Mutations in a nanobody against a bacterial DUF2283 domain-containing protein

The nanobody covered a set of strands and adjoining loops on a bacterial DUF2283 domain-containing protein, a surface that mixed hydrophobic side chains with charged, mostly acidic ones. All structures and binding outcomes reported here were computed, and none were measured.

Target sequence: MAEKLIFKYDREADILHIDKCLPYAEQESEEMGDDVVARLNPHTNEIENLEVLFFSARLLRNELLELPVIAEFQFAGRQVSGLAGH

Starting nanobody: QVQLVESGGGLVQAGGSLRLSCAVSGRTSSVYAVGWFRQAPGKEREFVATIYWKGGKALYADSVKGRFTISRDTAKNMVFLQMNSLKIEDTALYYCAVADAGSYGYYSSPEYYNYWGQGTQVTVSS

Backbone model:
Amino acid sequence: MAEKLIFKYDREADILHIDKCLPYAEQESEEMGDDVVARLNPHTNEIENLEVLFFSARLLRNELLELPVIAEFQFAGRQVSGLAGH
Amino acid sequence: QVQLVESGGGLVQAGGSLRLSCAVSGRTSSVYAVGWFRQAPGKEREFVATIYWKGGKALYADSVKGRFTISRDTAKNMVFLQMNSLKIEDTALYYCAVADAGSYGYYSSPEYYNYWGQGTQVTVSS
């Protein structure tokens, strides 16, 4: 089924959350460098959530925000022709 | 179940320092983050700081940045809040709180945290 990424900004803690799913108790977590925390599916090791720390400071710098992930984009409810699934 | 016991509160003069401790016990394997909140009389609980249990990264409310330091000792299941350059407006009941890995919401929101201590009083005098 198609899944939407959810972006949620915690202003007081200054964290941008990027979620493929709701957090759950069995997830593993790992600090990925550059003040990014990942939450992982414990069976597949897929990244399911990212927590981007000190987010507002990044916006003030004239730099790109780079996340330590490889991603494919497709519209929710549509298939992207010829690019599905790696 | 997780149980939390704060200690280290007291009376201190403005400009002074105090160190709070939080002992975390019970089912500690599920602890994801530990935070400190504070509540002055007649006010809502206010976010102070949180620390990721596994990696130790710390996040702070703007009002305490540069003055307070949160840390943890995973071997002893302890979390600490070092409070320097205390101000009268820091007077409050300070709570530690635990979020497990399944918690959802904002780290700055009390509703994110599943377990709470009873609090320790910090009073800053002029």

Residues were numbered sequentially along each chain, without an antibody scheme. The binder's CDR1 and CDR2 loops lay over target Ser29, Arg39, Glu51 and Leu53, while CDR3 reached from Ala25 to the strand bearing Lys8 and Asp10. Each design was built on the best so far, called the parent. Mutations refer to the binder, and the residues they contacted belong to the target.

Gly102Val with Ser103Phe, in CDR3, left the predicted hold on the target far looser than the starting design's. The original residues had only grazed the target around Pro23, and the variant had no reliable pose. Larger side chains may have crowded the loop or changed its shape.

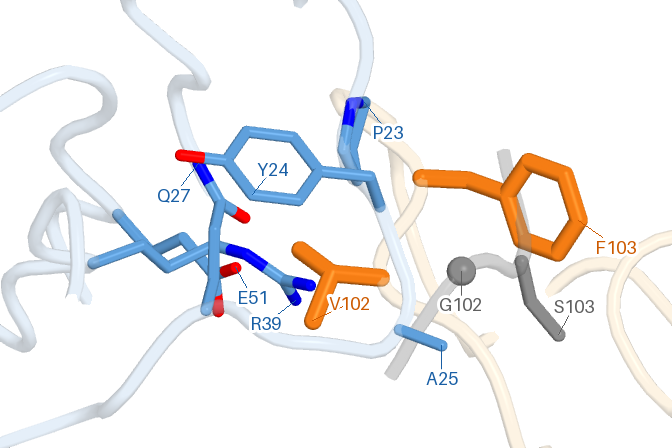
Gly102Val and Ser103Phe, overlaid on the parent's pose near target Pro23, Ala25 and Arg39, with old side chains gray, new ones orange and target residues blue. Throughout, dashed lines are the polar contacts of just the one model drawn; the text goes by what most predictions agree on, which may be fewer bonds.

The Ala101Phe and Tyr107Leu variant, also altered in CDR3, was probably a stronger binder and became the parent. Phe101 kept alanine's contact with Ala25 and backbone hydrogen bond to Arg39, and extended to Gln27 and Glu28. Leu107 retained the backbone bond to Asp10 and packing on Ile15, but gave up His17 and a hydrogen bond to Glu51. The wider reach of Phe101 or a better fit of leucine against hydrophobic Ile15 could have been responsible.

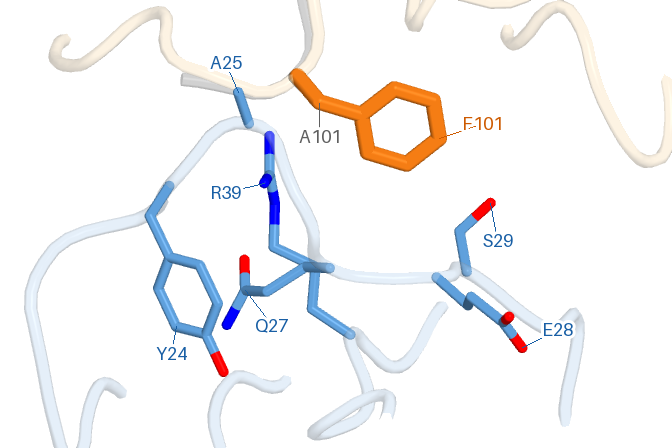
Ala101Phe beside target Ala25, Gln27, Glu28 and Arg39.

Tyr104Pro with Tyr106Phe, in CDR3, strengthened the modelled association, and both were carried forward. Pro104 kept contact with Pro23 but lost tyrosine's contacts with Lys8 and Leu22. Phe106 still lay against Lys8, Tyr9 and Asp10, and also met His17. Proline may have stiffened the loop, or the ring may have seated better without its hydroxyl.

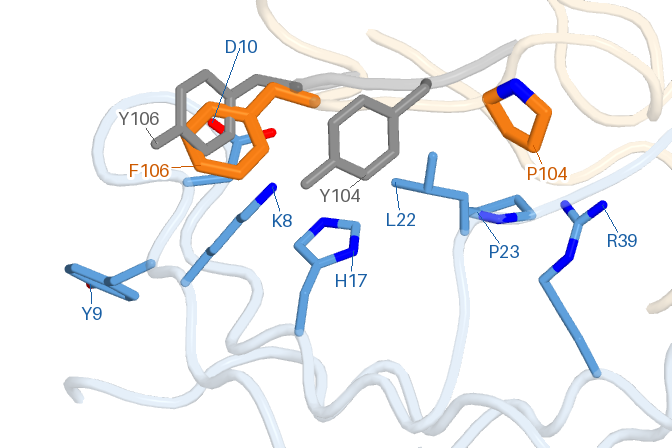
Tyr106Phe and Tyr104Pro near target Lys8, Tyr9, Asp10, His17 and Pro23.

Incorporating Ala99Lys and Phe101Arg into CDR3 was predicted to boost affinity, making this design the parent. Position 99 had no lasting target contact before or after. Arg101 gave up the ring's packing on Gln27, Glu28 and Ser29, but kept the Ala25 and Arg39 contacts and added a hydrogen bond to the Ala25 backbone. That bond, or the positive charge both mutations brought to an acidic target, may have helped.

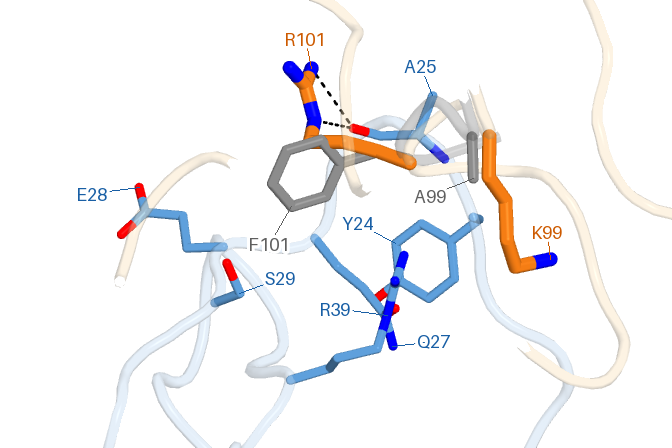
Phe101Arg and Ala99Lys with target Ala25, Gln27, Glu28, Ser29 and Arg39.

The Lys54His and Lys57His changes in CDR2 greatly hurt predicted binding. Lys54 had hydrogen-bonded to the Ser29 backbone, and Lys57 had lain against Glu31 and Leu53 while forming a salt bridge with Asp35. No dependable pose emerged, plausibly because histidine is shorter and mostly uncharged.

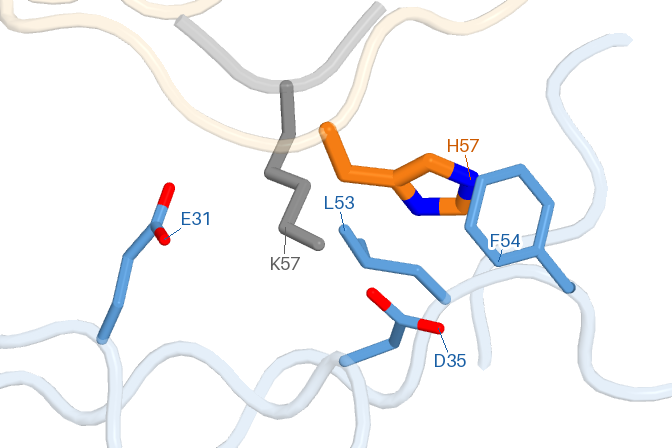
Lys57His, overlaid on the parent's pose near target Glu31, Asp35 and Leu53.

Tyr52Val in CDR2 with Arg101Asp in CDR3 left the computed hold much looser, with the pose uncertain. Tyr52 had rested on Val37 and Leu53 and hydrogen-bonded to Glu51, a bond valine cannot supply. Aspartate replaced the arginine at Ala25 and brought negative charge toward an already acidic surface.

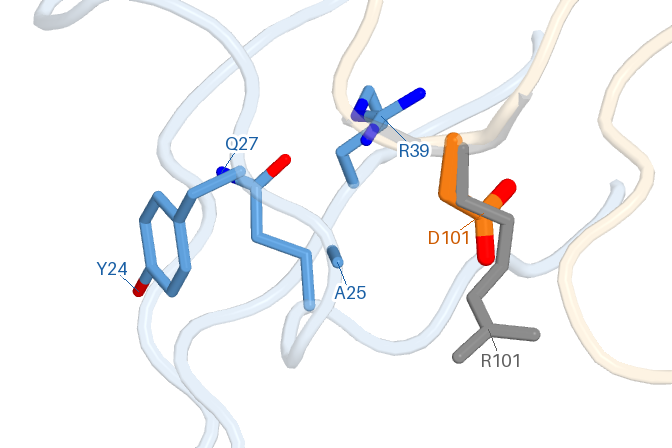
Arg101Asp, overlaid on the parent's pose near target Ala25, Gln27 and Arg39.

The variant with Leu59Tyr in CDR2 and Leu107Phe in CDR3 was probably a far weaker binder than the parent. Tyr59 kept Ile15 and Leu53 but lost leucine's contacts with Ala13 and Phe54. Phe107 added packing on His17 and Glu51, and binder Tyr32 gained a hydrogen bond to Arg39. Despite these gains, the rings may have fitted less well around Ile15 than the leucines did.

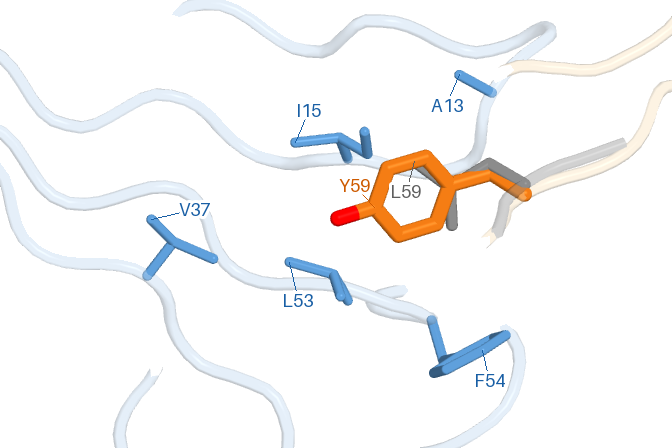
Leu59Tyr against target Ala13, Ile15, Leu53 and Phe54.

Arg101Pro with Phe106Tyr, in CDR3, weakened the modelled association. Pro101 preserved the packing on Ala25 and the backbone bond to Arg39, but lacked arginine's charge and its bond to Ala25. Tyr106 kept the ring's contacts and added a hydrogen bond to the Tyr9 backbone, which evidently did not rescue the pair.

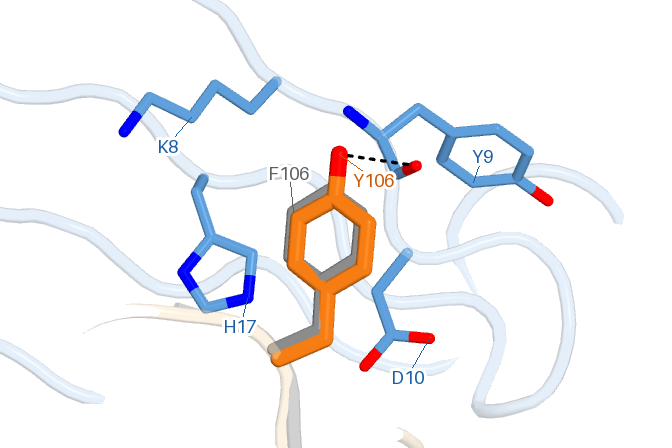
Phe106Tyr beside target Lys8, Tyr9, Asp10 and His17.

Incorporating Tyr32Met in CDR1 and Arg101His in CDR3 was expected to reduce affinity sharply. Tyr32 had packed against Arg39 and hydrogen-bonded to Glu51, while Arg101 had engaged Ala25 and Arg39. Both replacements instead lay against Ser29. Binder Lys54, Lys57 and Leu59 also lost contacts, and Gly55 gained a backbone bond to Glu31, suggesting that the nanobody had shifted.

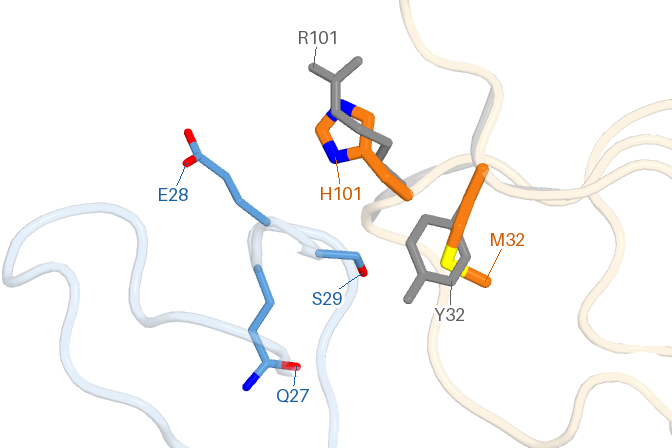
Arg101His and Tyr32Met near target Gln27, Glu28 and Ser29, with the parent overlaid on the new pose.

The Phe106Arg and Ser108Arg changes in CDR3 badly hurt predicted binding, and no trustworthy pose was found. Ser108 had bonded to Asp10 through both backbone and side chain while touching Glu12. Arginine was probably too long for that role, and at position 106 it replaced a ring with a positive charge beside Lys8.

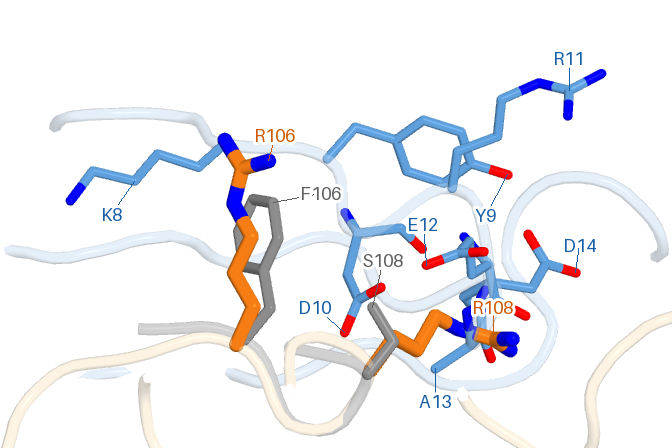
Phe106Arg and Ser108Arg, overlaid on the parent's pose along target Lys8 to Asp14.

Tyr32Ala in CDR1 with Tyr52Glu in CDR2 left the predicted hold far looser and the pose unresolved. The pair removed both tyrosines that had hydrogen-bonded to Glu51, along with their packing on Arg39, Val37 and Leu53. The new glutamate may also have been repelled by Glu51.

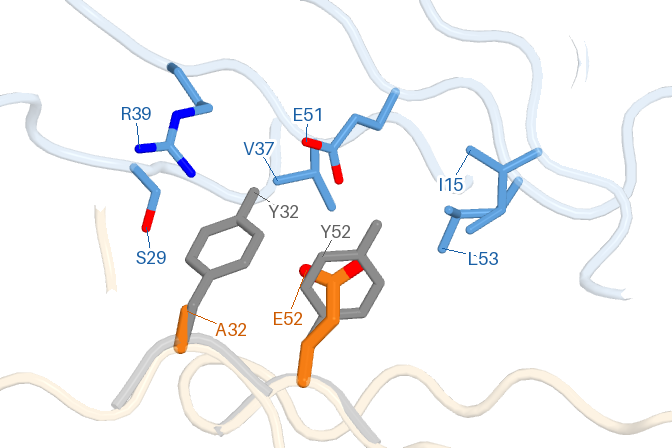
Tyr52Glu and Tyr32Ala, overlaid on the parent's pose near target Val37, Arg39, Glu51 and Leu53.

The variant with Ala58Tyr in CDR2 and Ser108Met in CDR3 was probably a much weaker binder, and could not be placed reliably. Ala58 had only brushed Phe54, so its contacts explained little. Methionine lacked the hydroxyl with which Ser108 had engaged Asp10.

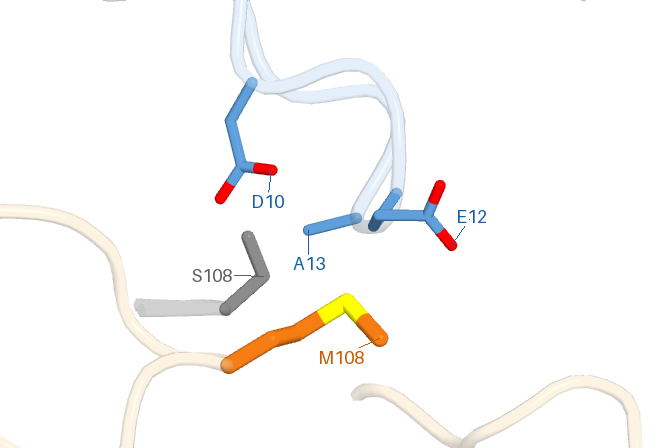
Ser108Met near target Asp10, Glu12 and Ala13.

Arg101Phe with Pro104Tyr, restoring earlier CDR3 residues, weakened the computed association. Phe101 regained Gln27, Glu28 and Ser29 but lost the hydrogen bond to Ala25. Where proline had only skimmed Pro23, Tyr104 packed against Leu22 and Pro23 and bonded to Lys8. The broader contact did not explain the outcome, which may have reflected lost charge or loop rigidity.

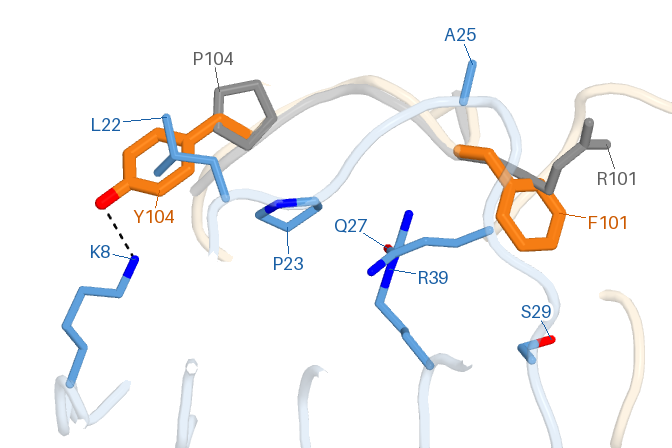
Arg101Phe and Pro104Tyr with target Lys8, Leu22, Pro23, Ala25, Gln27 and Ser29.

Incorporating Phe106Tyr and Leu107Tyr into CDR3 was predicted to reduce affinity greatly. Tyr106 lost contact with His17, while Tyr107 reached His17 and hydrogen-bonded to Glu51. Elsewhere, binder Tyr32 exchanged packing on Glu51 for Ser29, and Leu59 lost Ala13. The larger residue at 107 may have displaced its neighbors.

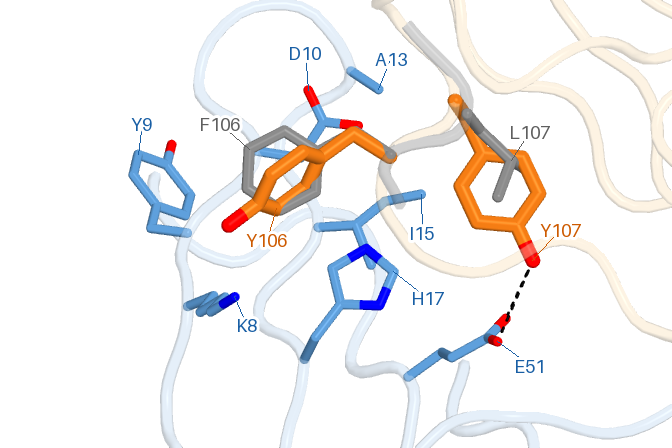
Phe106Tyr and Leu107Tyr near target Lys8, Asp10, Ile15, His17 and Glu51.

Lys57Glu in CDR2 with Phe106Ser in CDR3 severely hurt predicted binding and gave no credible pose. Glutamate reversed the charge that had paired with Asp35, probably causing repulsion there and at Glu31. Serine was too small to reproduce the ring's packing on Lys8, Tyr9, Asp10 and His17.

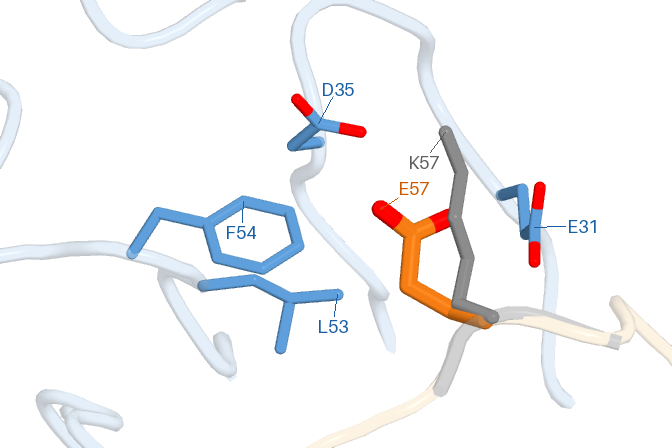
Lys57Glu, overlaid on the parent's pose near target Glu31, Asp35 and Leu53.

Lys57Arg in CDR2 with Ser108Asn in CDR3 left the modelled hold far looser, again without a settled pose. Arginine preserved the charge that had faced Asp35, and asparagine could in principle have bonded to Asp10. Either site may therefore have depended on side-chain shape as well as chemistry.

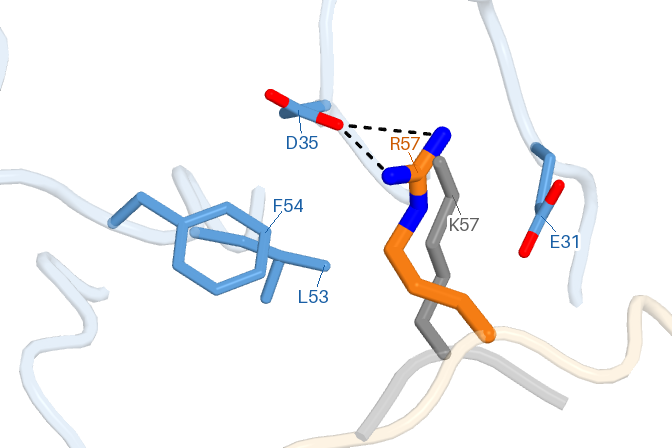
Lys57Arg near target Glu31, Asp35, Leu53 and Phe54.

The best design overall carried Ala99Lys, Ala101Arg, Tyr104Pro, Tyr106Phe and Tyr107Leu, all in CDR3. It was predicted to bind far better than the starting nanobody, with a confidently modelled interface.

Final nanobody: QVQLVESGGGLVQAGGSLRLSCAVSGRTSSVYAVGWFRQAPGKEREFVATIYWKGGKALYADSVKGRFTISRDTAKNMVFLQMNSLKIEDTALYYCAVKDRGSPGFLSSPEYYNYWGQGTQVTVSS

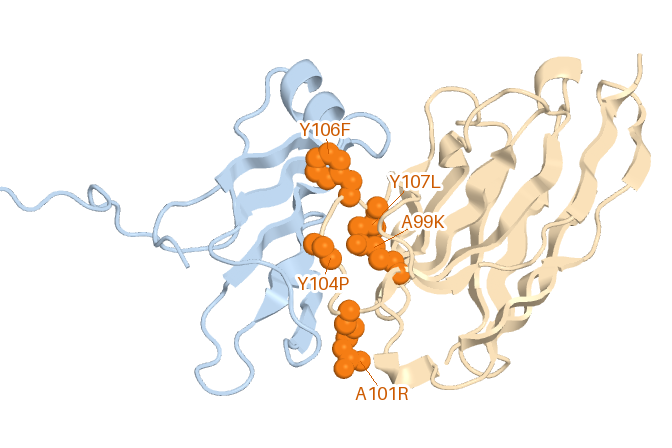
The final complex, with the target pale blue, the binder pale orange and side chains that differ from the start shown as orange spheres.

Because mutations were made in pairs, preferences at single positions remained inferences. The predictions favored binder tyrosines at 32 and 52 to hydrogen-bond with target Glu51, and lysines at 54 and 57 to meet the Ser29 backbone and Asp35. They favored leucines at 59 and 107 around target Ile15, while framework Phe47 stayed against Glu12 and Ala13. In CDR3, they favored arginine at 101 beside target Ala25 and Arg39, phenylalanine at 106 over Lys8 and His17, and a small hydroxyl-bearing serine at 108 for Asp10, supported by Lys99 and Pro104.

The predictions disfavored designs with acidic residues at binder positions 52, 57 or 101, rings in place of the two leucines, or larger side chains at 102, 103 or 108. Added contacts alone were a poor guide, and the favored designs appeared to combine close fit with charge that complemented the acidic target.